The target was a phage XkdN-like protein from Desulfosporosinus. Its binding site combined a largely hydrophobic helical surface with loops carrying both nonpolar and charged side chains.

Target sequence: MLPVIYKLDQDRTLKLGFRGIARLEKVFGANVDKWNLKELSFEQIAEILAEALRREIPDITADKVMDLVDDYSDINTAIKKTFECINETFGKNEETAVEKSQTTPPEVVN

The starting design was a 72-residue minibinder that laid two helices across this site.

Starting sequence: QSESSGESFEERRRKLRAYFKEALEYTLKKLEKTKRRLKRSKDPASRRILENEISALETWAEAFRKSIVALA

Structure prediction before any mutation:
Amino acid sequence: MLPVIYKLDQDRTLKLGFRGIARLEKVFGANVDKWNLKELSFEQIAEILAEALRREIPDITADKVMDLVDDYSDINTAIKKTFECINETFGKNEETAVEKSQTTPPEVVN
Amino acid sequence: QSESSGESFEERRRKLRAYFKEALEYTLKKLEKTKRRLKRSKDPASRRILENEISALETWAEAFRKSIVALA
């Protein structure tokens, strides 16, 4: 249920949702589980982030996203935010947060 | 039995989680291979490229680990 915040020129709320996923699946020509997630190109990352930013920046494009990342961020952070958006869309938190107030995943290897 | 053309949300999540697990395994193998190449490389420009690739692969692996947990 946590919003995905990406600090760019200002703090931006990213929201992908299933409608955003459906649009991206048409753009990529493949379902999300076939996007070759282990080898996404920078343009594909920018396309995903552009879709996630459209609520705040209606005329956003992938090229503008790359400019924002270059100016205010870095590619590693952009990768992290991309997957945070996908996780927010498909994760259980969006469906029924009410019944589980505290289910912390046990480990992330640092 | 007939298969529906639409997938339920849980079916999509399960398939995506399995794909993240495969992506993580691939990325970790590539990370090990790249680290071995770095140990053998003497050319400074090649070493810098390999170090940048290792940093990127570590970022990808961490993202996949988080996705696997989030989609549990």

On the target, Leu37, Ile79, Phe83 and Phe90 offered nonpolar surface, while Glu25, Asp33 and Glu39 supplied negative charge. Each step changed the best design so far, called the parent. All structures and binding outcomes here were computed rather than measured.

## Step 1: Phe64Ile

The predicted verdict on Phe64Ile was weaker binding. In the binder's second helix, Phe64 had rested against target Leu37, Lys38 and Phe83. The variant could not be placed reliably, perhaps because a shorter, branched side chain could not replace the ring.

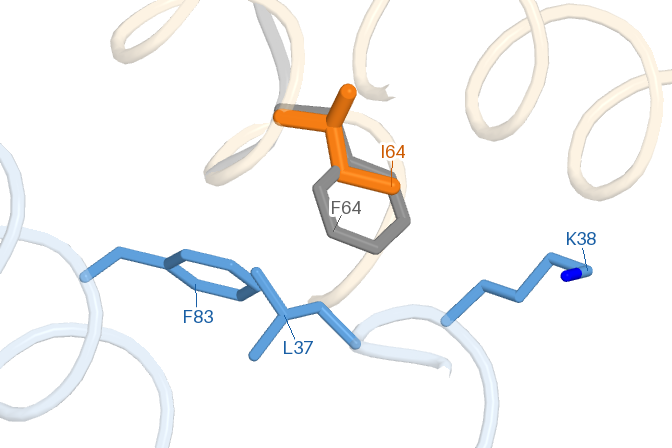
Phe64Ile, with the old side chain in gray, the new in orange, and target Leu37, Lys38 and Phe83 in blue. Here and below, any dashes link polar atoms that lie close in one sampled model; some don't hold up in repeat predictions, and the text doesn't count them.

## Step 2: Leu71Asn

For Leu71Asn, predicted affinity fell sharply. Near the end of the second helix, Leu71 had covered target Asn87 and Phe90. No dependable pose emerged with asparagine, whose polar amide probably made a poor partner for that aromatic ring.

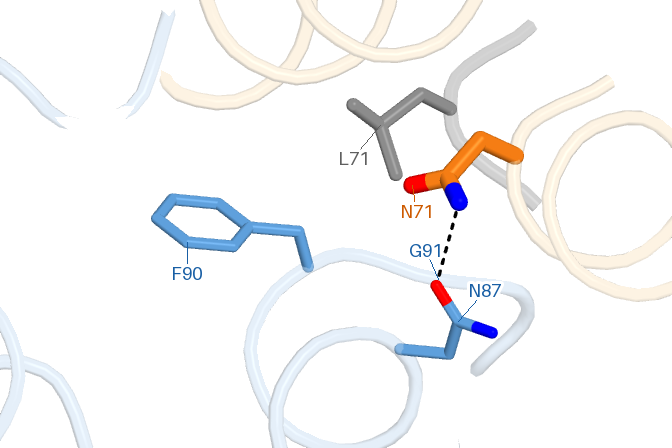
Leu71Asn beside target Asn87, Phe90 and Gly91.

## Step 3: Ser2Asn and Trp60Phe

Together, Ser2Asn and Trp60Phe made for a better predicted binder, and both were kept. Binder position 2, in a loop, had no lasting contact before or after. In the second helix, Phe60 retained target Ile45, Ile79 and Phe83 but released Leu40. The binder shifted, bringing its Leu16 and Tyr19 against target Phe28. The smaller ring may have allowed a better fit, though neither change was tested alone.

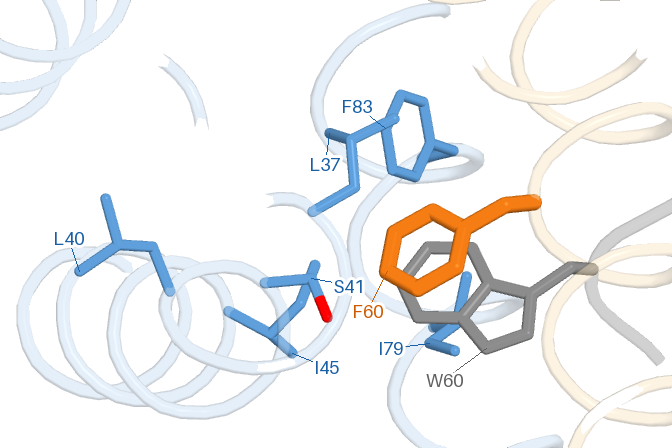
Trp60Phe among target Leu40, Ile45, Ile79 and Phe83.

## Step 4: Lys30Ile and Leu71Ala

With Lys30Ile and Leu71Ala, the computed call was much weaker binding than the parent's. Lys30, in the first helix, had only grazed target Lys38, while binder Leu71 had leaned on target Phe90. The variant had no reliable pose. Losing the leucine was a plausible cause, given step 2, but the two effects could not be separated.

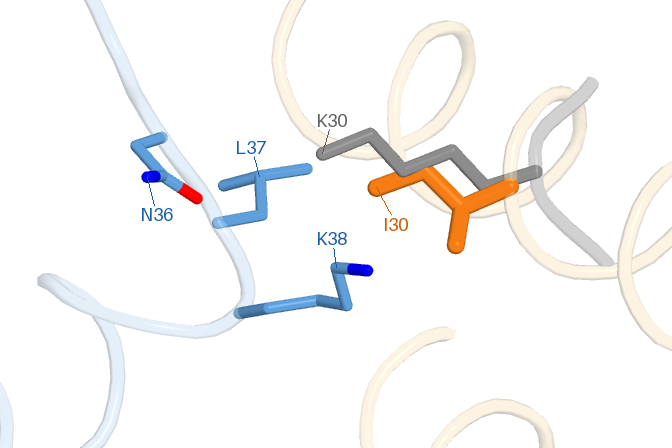
Lys30Ile, overlaid on the earlier pose, near target Asn36, Leu37 and Lys38.

## Step 5: Tyr19Ser

Tyr19Ser performed far better than the parent in the predictions and was carried forward. The first-helix tyrosine had lain against target Phe28, Gly29 and Val32. Serine instead nestled against target Asp33 and hydrogen-bonded to its backbone. The pose moved, restoring contacts from binder Phe9 and Arg12 to target Phe18 and Phe90, respectively. A small hydroxyl-bearing side chain apparently let the helix settle against this loop.

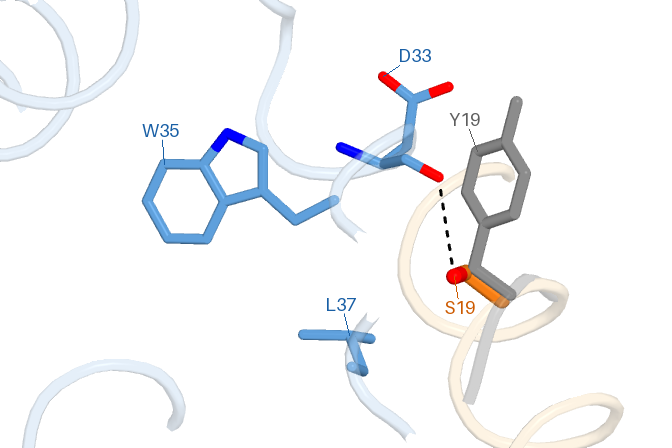
Tyr19Ser near target Asp33, Trp35 and Leu37, with the old binder overlaid on the new pose.

## Step 6: Ala23Pro and Phe64Tyr

The variant with Ala23Pro and Phe64Tyr was a far worse predicted binder than the parent. Proline kept alanine's contact with target Lys38 and added Leu37. Tyrosine lost target Lys38 but hydrogen-bonded to the Leu37 backbone. Elsewhere, binder Ser19 and Tyr26 lost their hydrogen bonds to the target. Proline may have distorted the first helix, although the added hydroxyl could also have been costly.

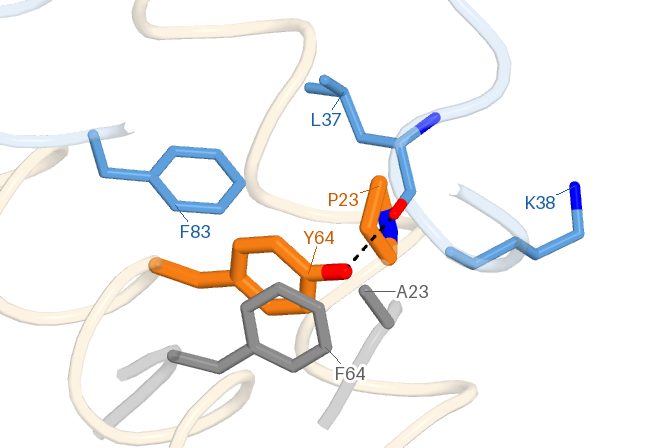
Ala23Pro and Phe64Tyr beside target Leu37, Lys38 and Phe83.

## Step 7: Tyr26Arg

The verdict on Tyr26Arg was that modelled binding worsened. In the first helix, Tyr26 had touched target Lys38 and hydrogen-bonded to Glu39. Arginine instead formed a salt bridge with target Asp33, and the binder shifted, parting its Phe9 from target Phe18. The new charge pair seemingly did not repay the lost packing.

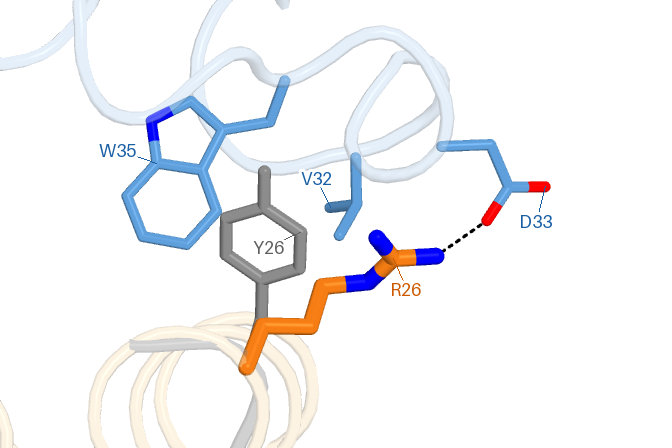
Tyr26Arg near target Val32, Asp33 and Trp35, with the old binder overlaid on the new pose.

## Step 8: Tyr26Phe

For Tyr26Phe, predicted affinity held about steady, and the parent stayed. Removing the hydroxyl cost the hydrogen bond to target Glu39 but preserved packing against Lys38, suggesting that the ring mattered more.

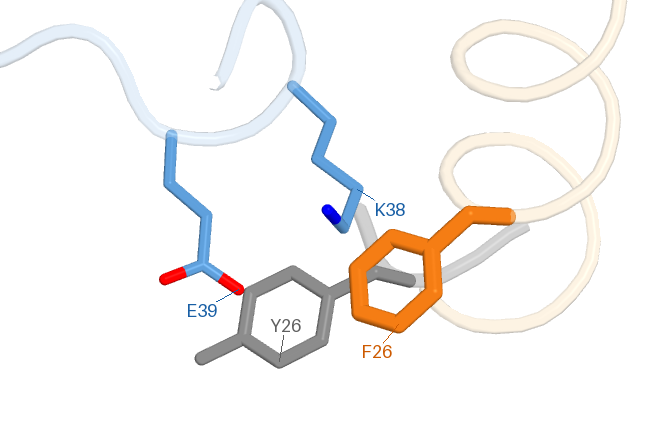
Tyr26Phe beside target Lys38 and Glu39.

## Step 9: Phe9Val

Phe9Val made for an essentially unchanged predicted binder and was not kept. Early in the first helix, Phe9 had reached target Phe18 and Phe90. Valine reached only Phe18, so the second contact appeared dispensable.

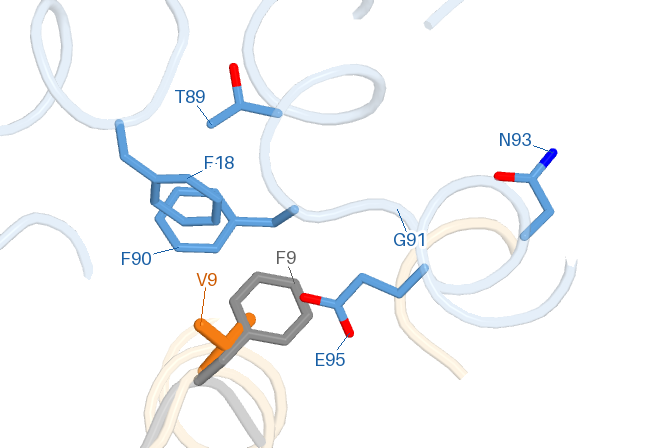
Phe9Val near target Phe18, Thr89 and Phe90.

## Step 10: Phe60Arg

With Phe60Arg, the computed call was weaker binding than the parent's. Phenylalanine had contacted target Ile79 and Phe83. Arginine kept Ile79 and hydrogen-bonded to the target's Leu40 backbone, but gave up Phe83. A charged group probably suited this hydrophobic patch poorly.

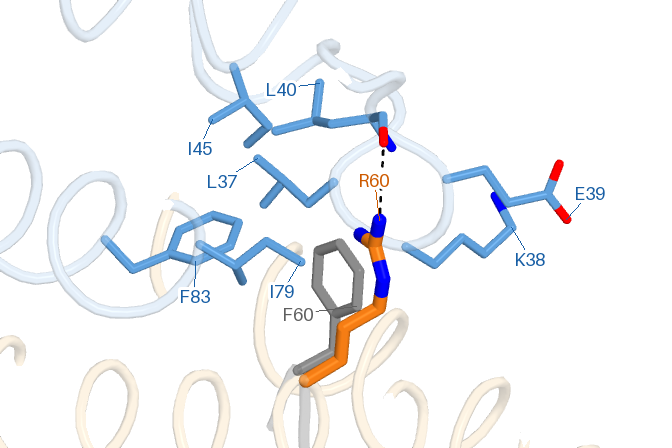
Phe60Arg among target Leu40, Ile79 and Phe83.

## Step 11: Arg12Tyr and Leu16Ala

The variant with Arg12Tyr and Leu16Ala was predicted to perform worse than the parent. Tyrosine replaced a salt bridge to target Glu25 with a hydrogen bond and touched Val32, Trp35 and Phe90. One turn along the first helix, leucine had pressed against target Val32, Asp33 and Phe90, whereas alanine merely brushed Val32 and Trp35. The pose shifted, and either the lost charge or the lost bulk could have mattered.

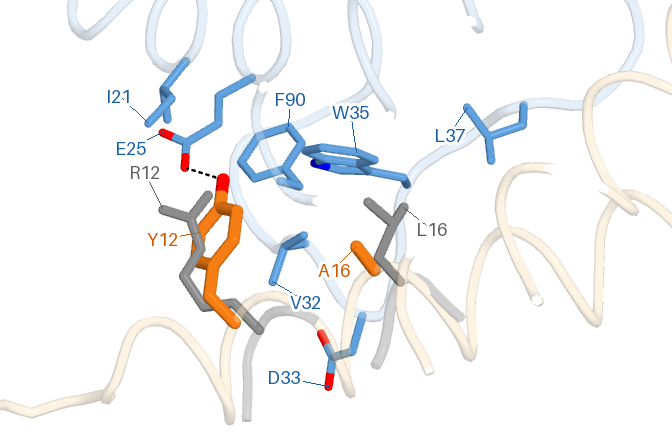
Arg12Tyr and Leu16Ala near target Glu25, Val32, Trp35 and Phe90.

## Step 12: Asn2Lys

The Asn2Lys variant was expected to bind about as well as the parent, which was retained. Neither residue made a persistent target contact from this loop, consistent with the lack of effect.

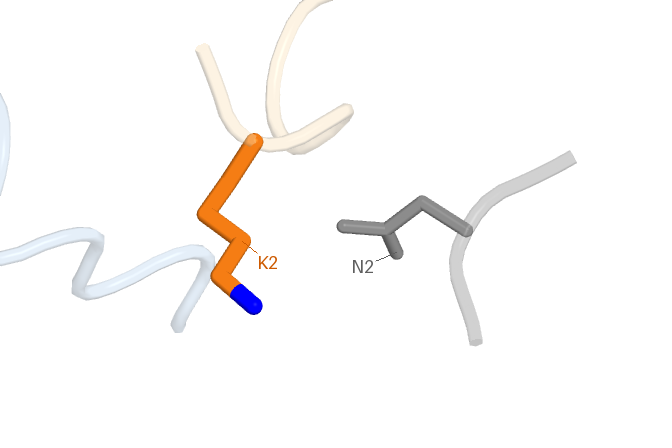
Asn2Lys, with the old binder overlaid on the new pose and no target residue close enough to draw.

## Step 13: Arg12His

The predicted verdict on Arg12His was far weaker binding. Histidine kept target Phe90 and added Val32, but the salt bridge to Glu25 disappeared. This single change suggested that arginine's reach and positive charge were worth more than extra packing.

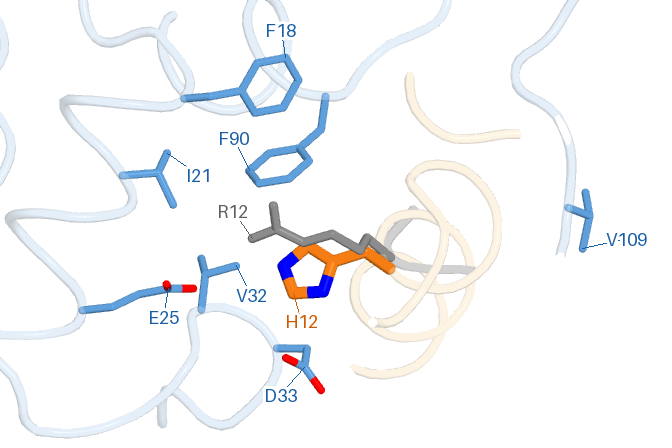
Arg12His near target Glu25, Val32 and Phe90.

## Step 14: Ala56Ile

For Ala56Ile, predicted affinity improved, and the variant became the parent. In the second helix, alanine had scarcely reached target Asn76. Isoleucine settled against target Ile75, apparently extending the hydrophobic interface without disturbing other contacts.

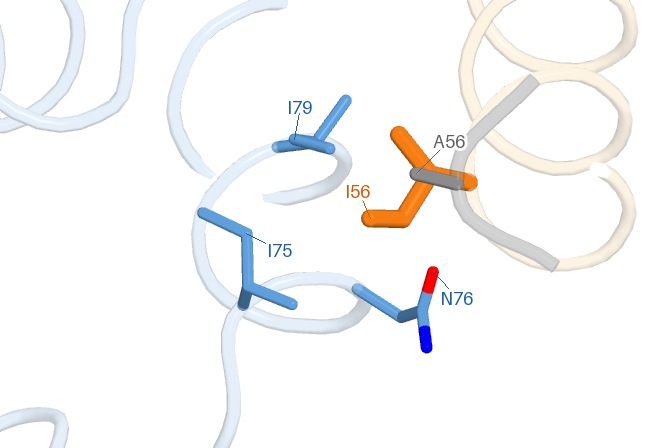
Ala56Ile beside target Ile75, Asn76 and Ile79.

## Step 15: Leu16Phe and Phe64Leu

Leu16Phe with Phe64Leu made for a far worse predicted binder. Phe16 kept target Val32 and Phe90, lost Asp33, and added Ile21, Trp35 and Ile86. Binder Leu64 held target Phe83 but lost Leu37 and Lys38. Crowding at the first position or a looser grip on the loop at the second could have outweighed the new contacts.

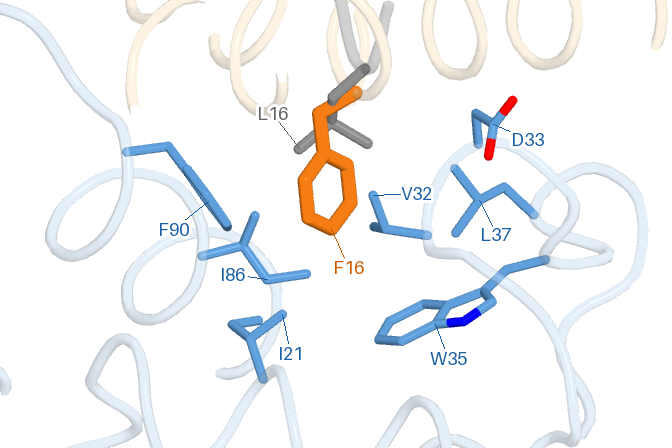
Leu16Phe among target Ile21, Val32, Trp35, Ile86 and Phe90.

## Step 16: Arg12Asn and Ala63Leu

With Arg12Asn and Ala63Leu, the computed call was much weaker binding than the parent's. Arginine had paired with target Glu25, and the second-helix alanine had sat against target Phe83. No trustworthy pose remained. Losing the charge fitted the lesson of step 13, but the larger leucine might also have clashed.

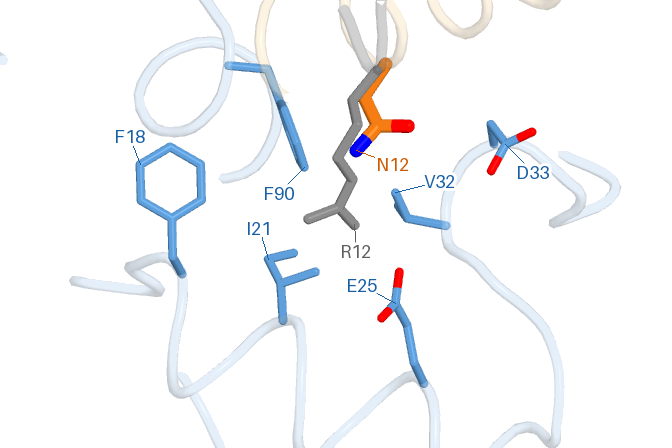
Arg12Asn near target Glu25, Val32 and Phe90.

## Step 17: Phe9Trp

Phe9Trp performed roughly on par with the parent in the predictions and was not adopted. Tryptophan touched the same target residues, Phe18 and Phe90, while binder Arg12 lost contact with the latter. The larger ring seemed to offer no net benefit.

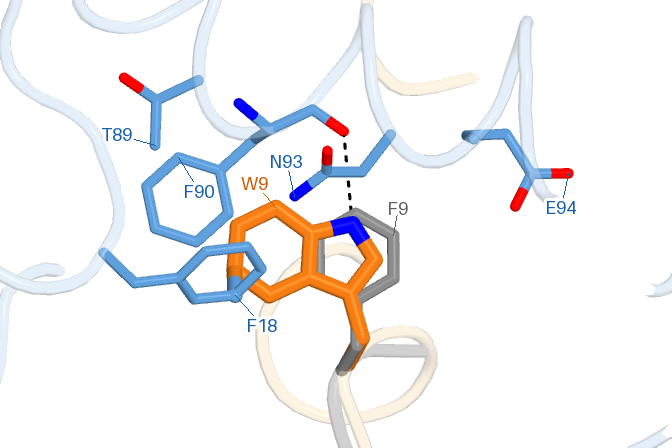
Phe9Trp near target Phe18 and Phe90, with the old binder overlaid on the new pose.

## Step 18: Ile56Tyr and Phe64Leu

The variant with Ile56Tyr and Phe64Leu was a much worse predicted binder than the parent. Tyrosine traded target Ile75 for Ile79, and leucine again lost target Leu37 and Lys38. Binder Ser55 and Thr59 also lost hydrogen bonds to target Asn76. Either change could have contributed, though every variant lacking Phe64 had fared worse.

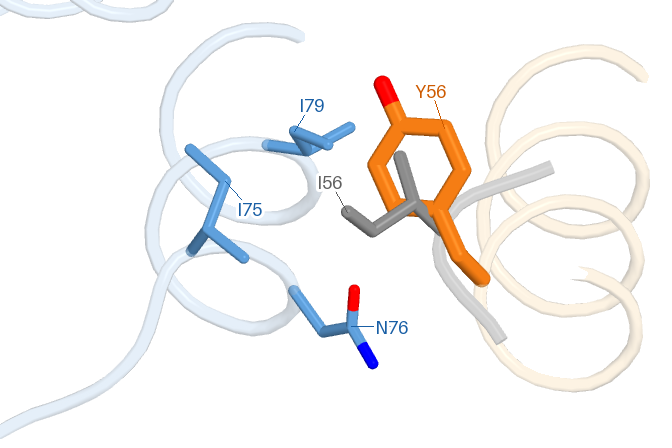
Ile56Tyr beside target Ile75, Asn76 and Ile79.

## What the predictions favored

The best design came from step 14 and carried Ser2Asn, Tyr19Ser, Ala56Ile and Trp60Phe. It was predicted to bind far better than the start, with a confidently modelled interface.

Final sequence: QNESSGESFEERRRKLRASFKEALEYTLKKLEKTKRRLKRSKDPASRRILENEISILETFAEAFRKSIVALA

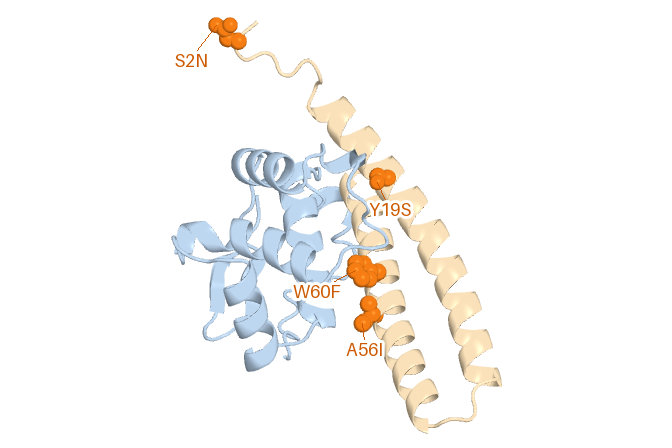
The final complex, with the target in pale blue, the binder in pale orange and side chains that differed from the start as orange spheres.

On the binder's first helix, the predictions favored a long, positive Arg12 opposite target Glu25, a small Ser19 bonding to the target's Asp33 backbone, and an aromatic ring at position 26 against target Lys38. Binder position 9 accepted both smaller and larger hydrophobic residues.

On the second helix, they favored nonpolar packing: Ile56 against target Ile75, Phe60 against target Ile79 and Phe83, Phe64 spanning target Leu37, Lys38 and Phe83, and Leu71 against target Phe90. Binder Leu16, Ala23 and Ala63 also looked worth keeping, although they were only changed in pairs.

The predictions argued against tyrosine at binder position 19, arginine at 26 or 60, a polar amide at 71, and giving up Arg12 or Phe64. New contacts often failed to help when established ones were lost in exchange.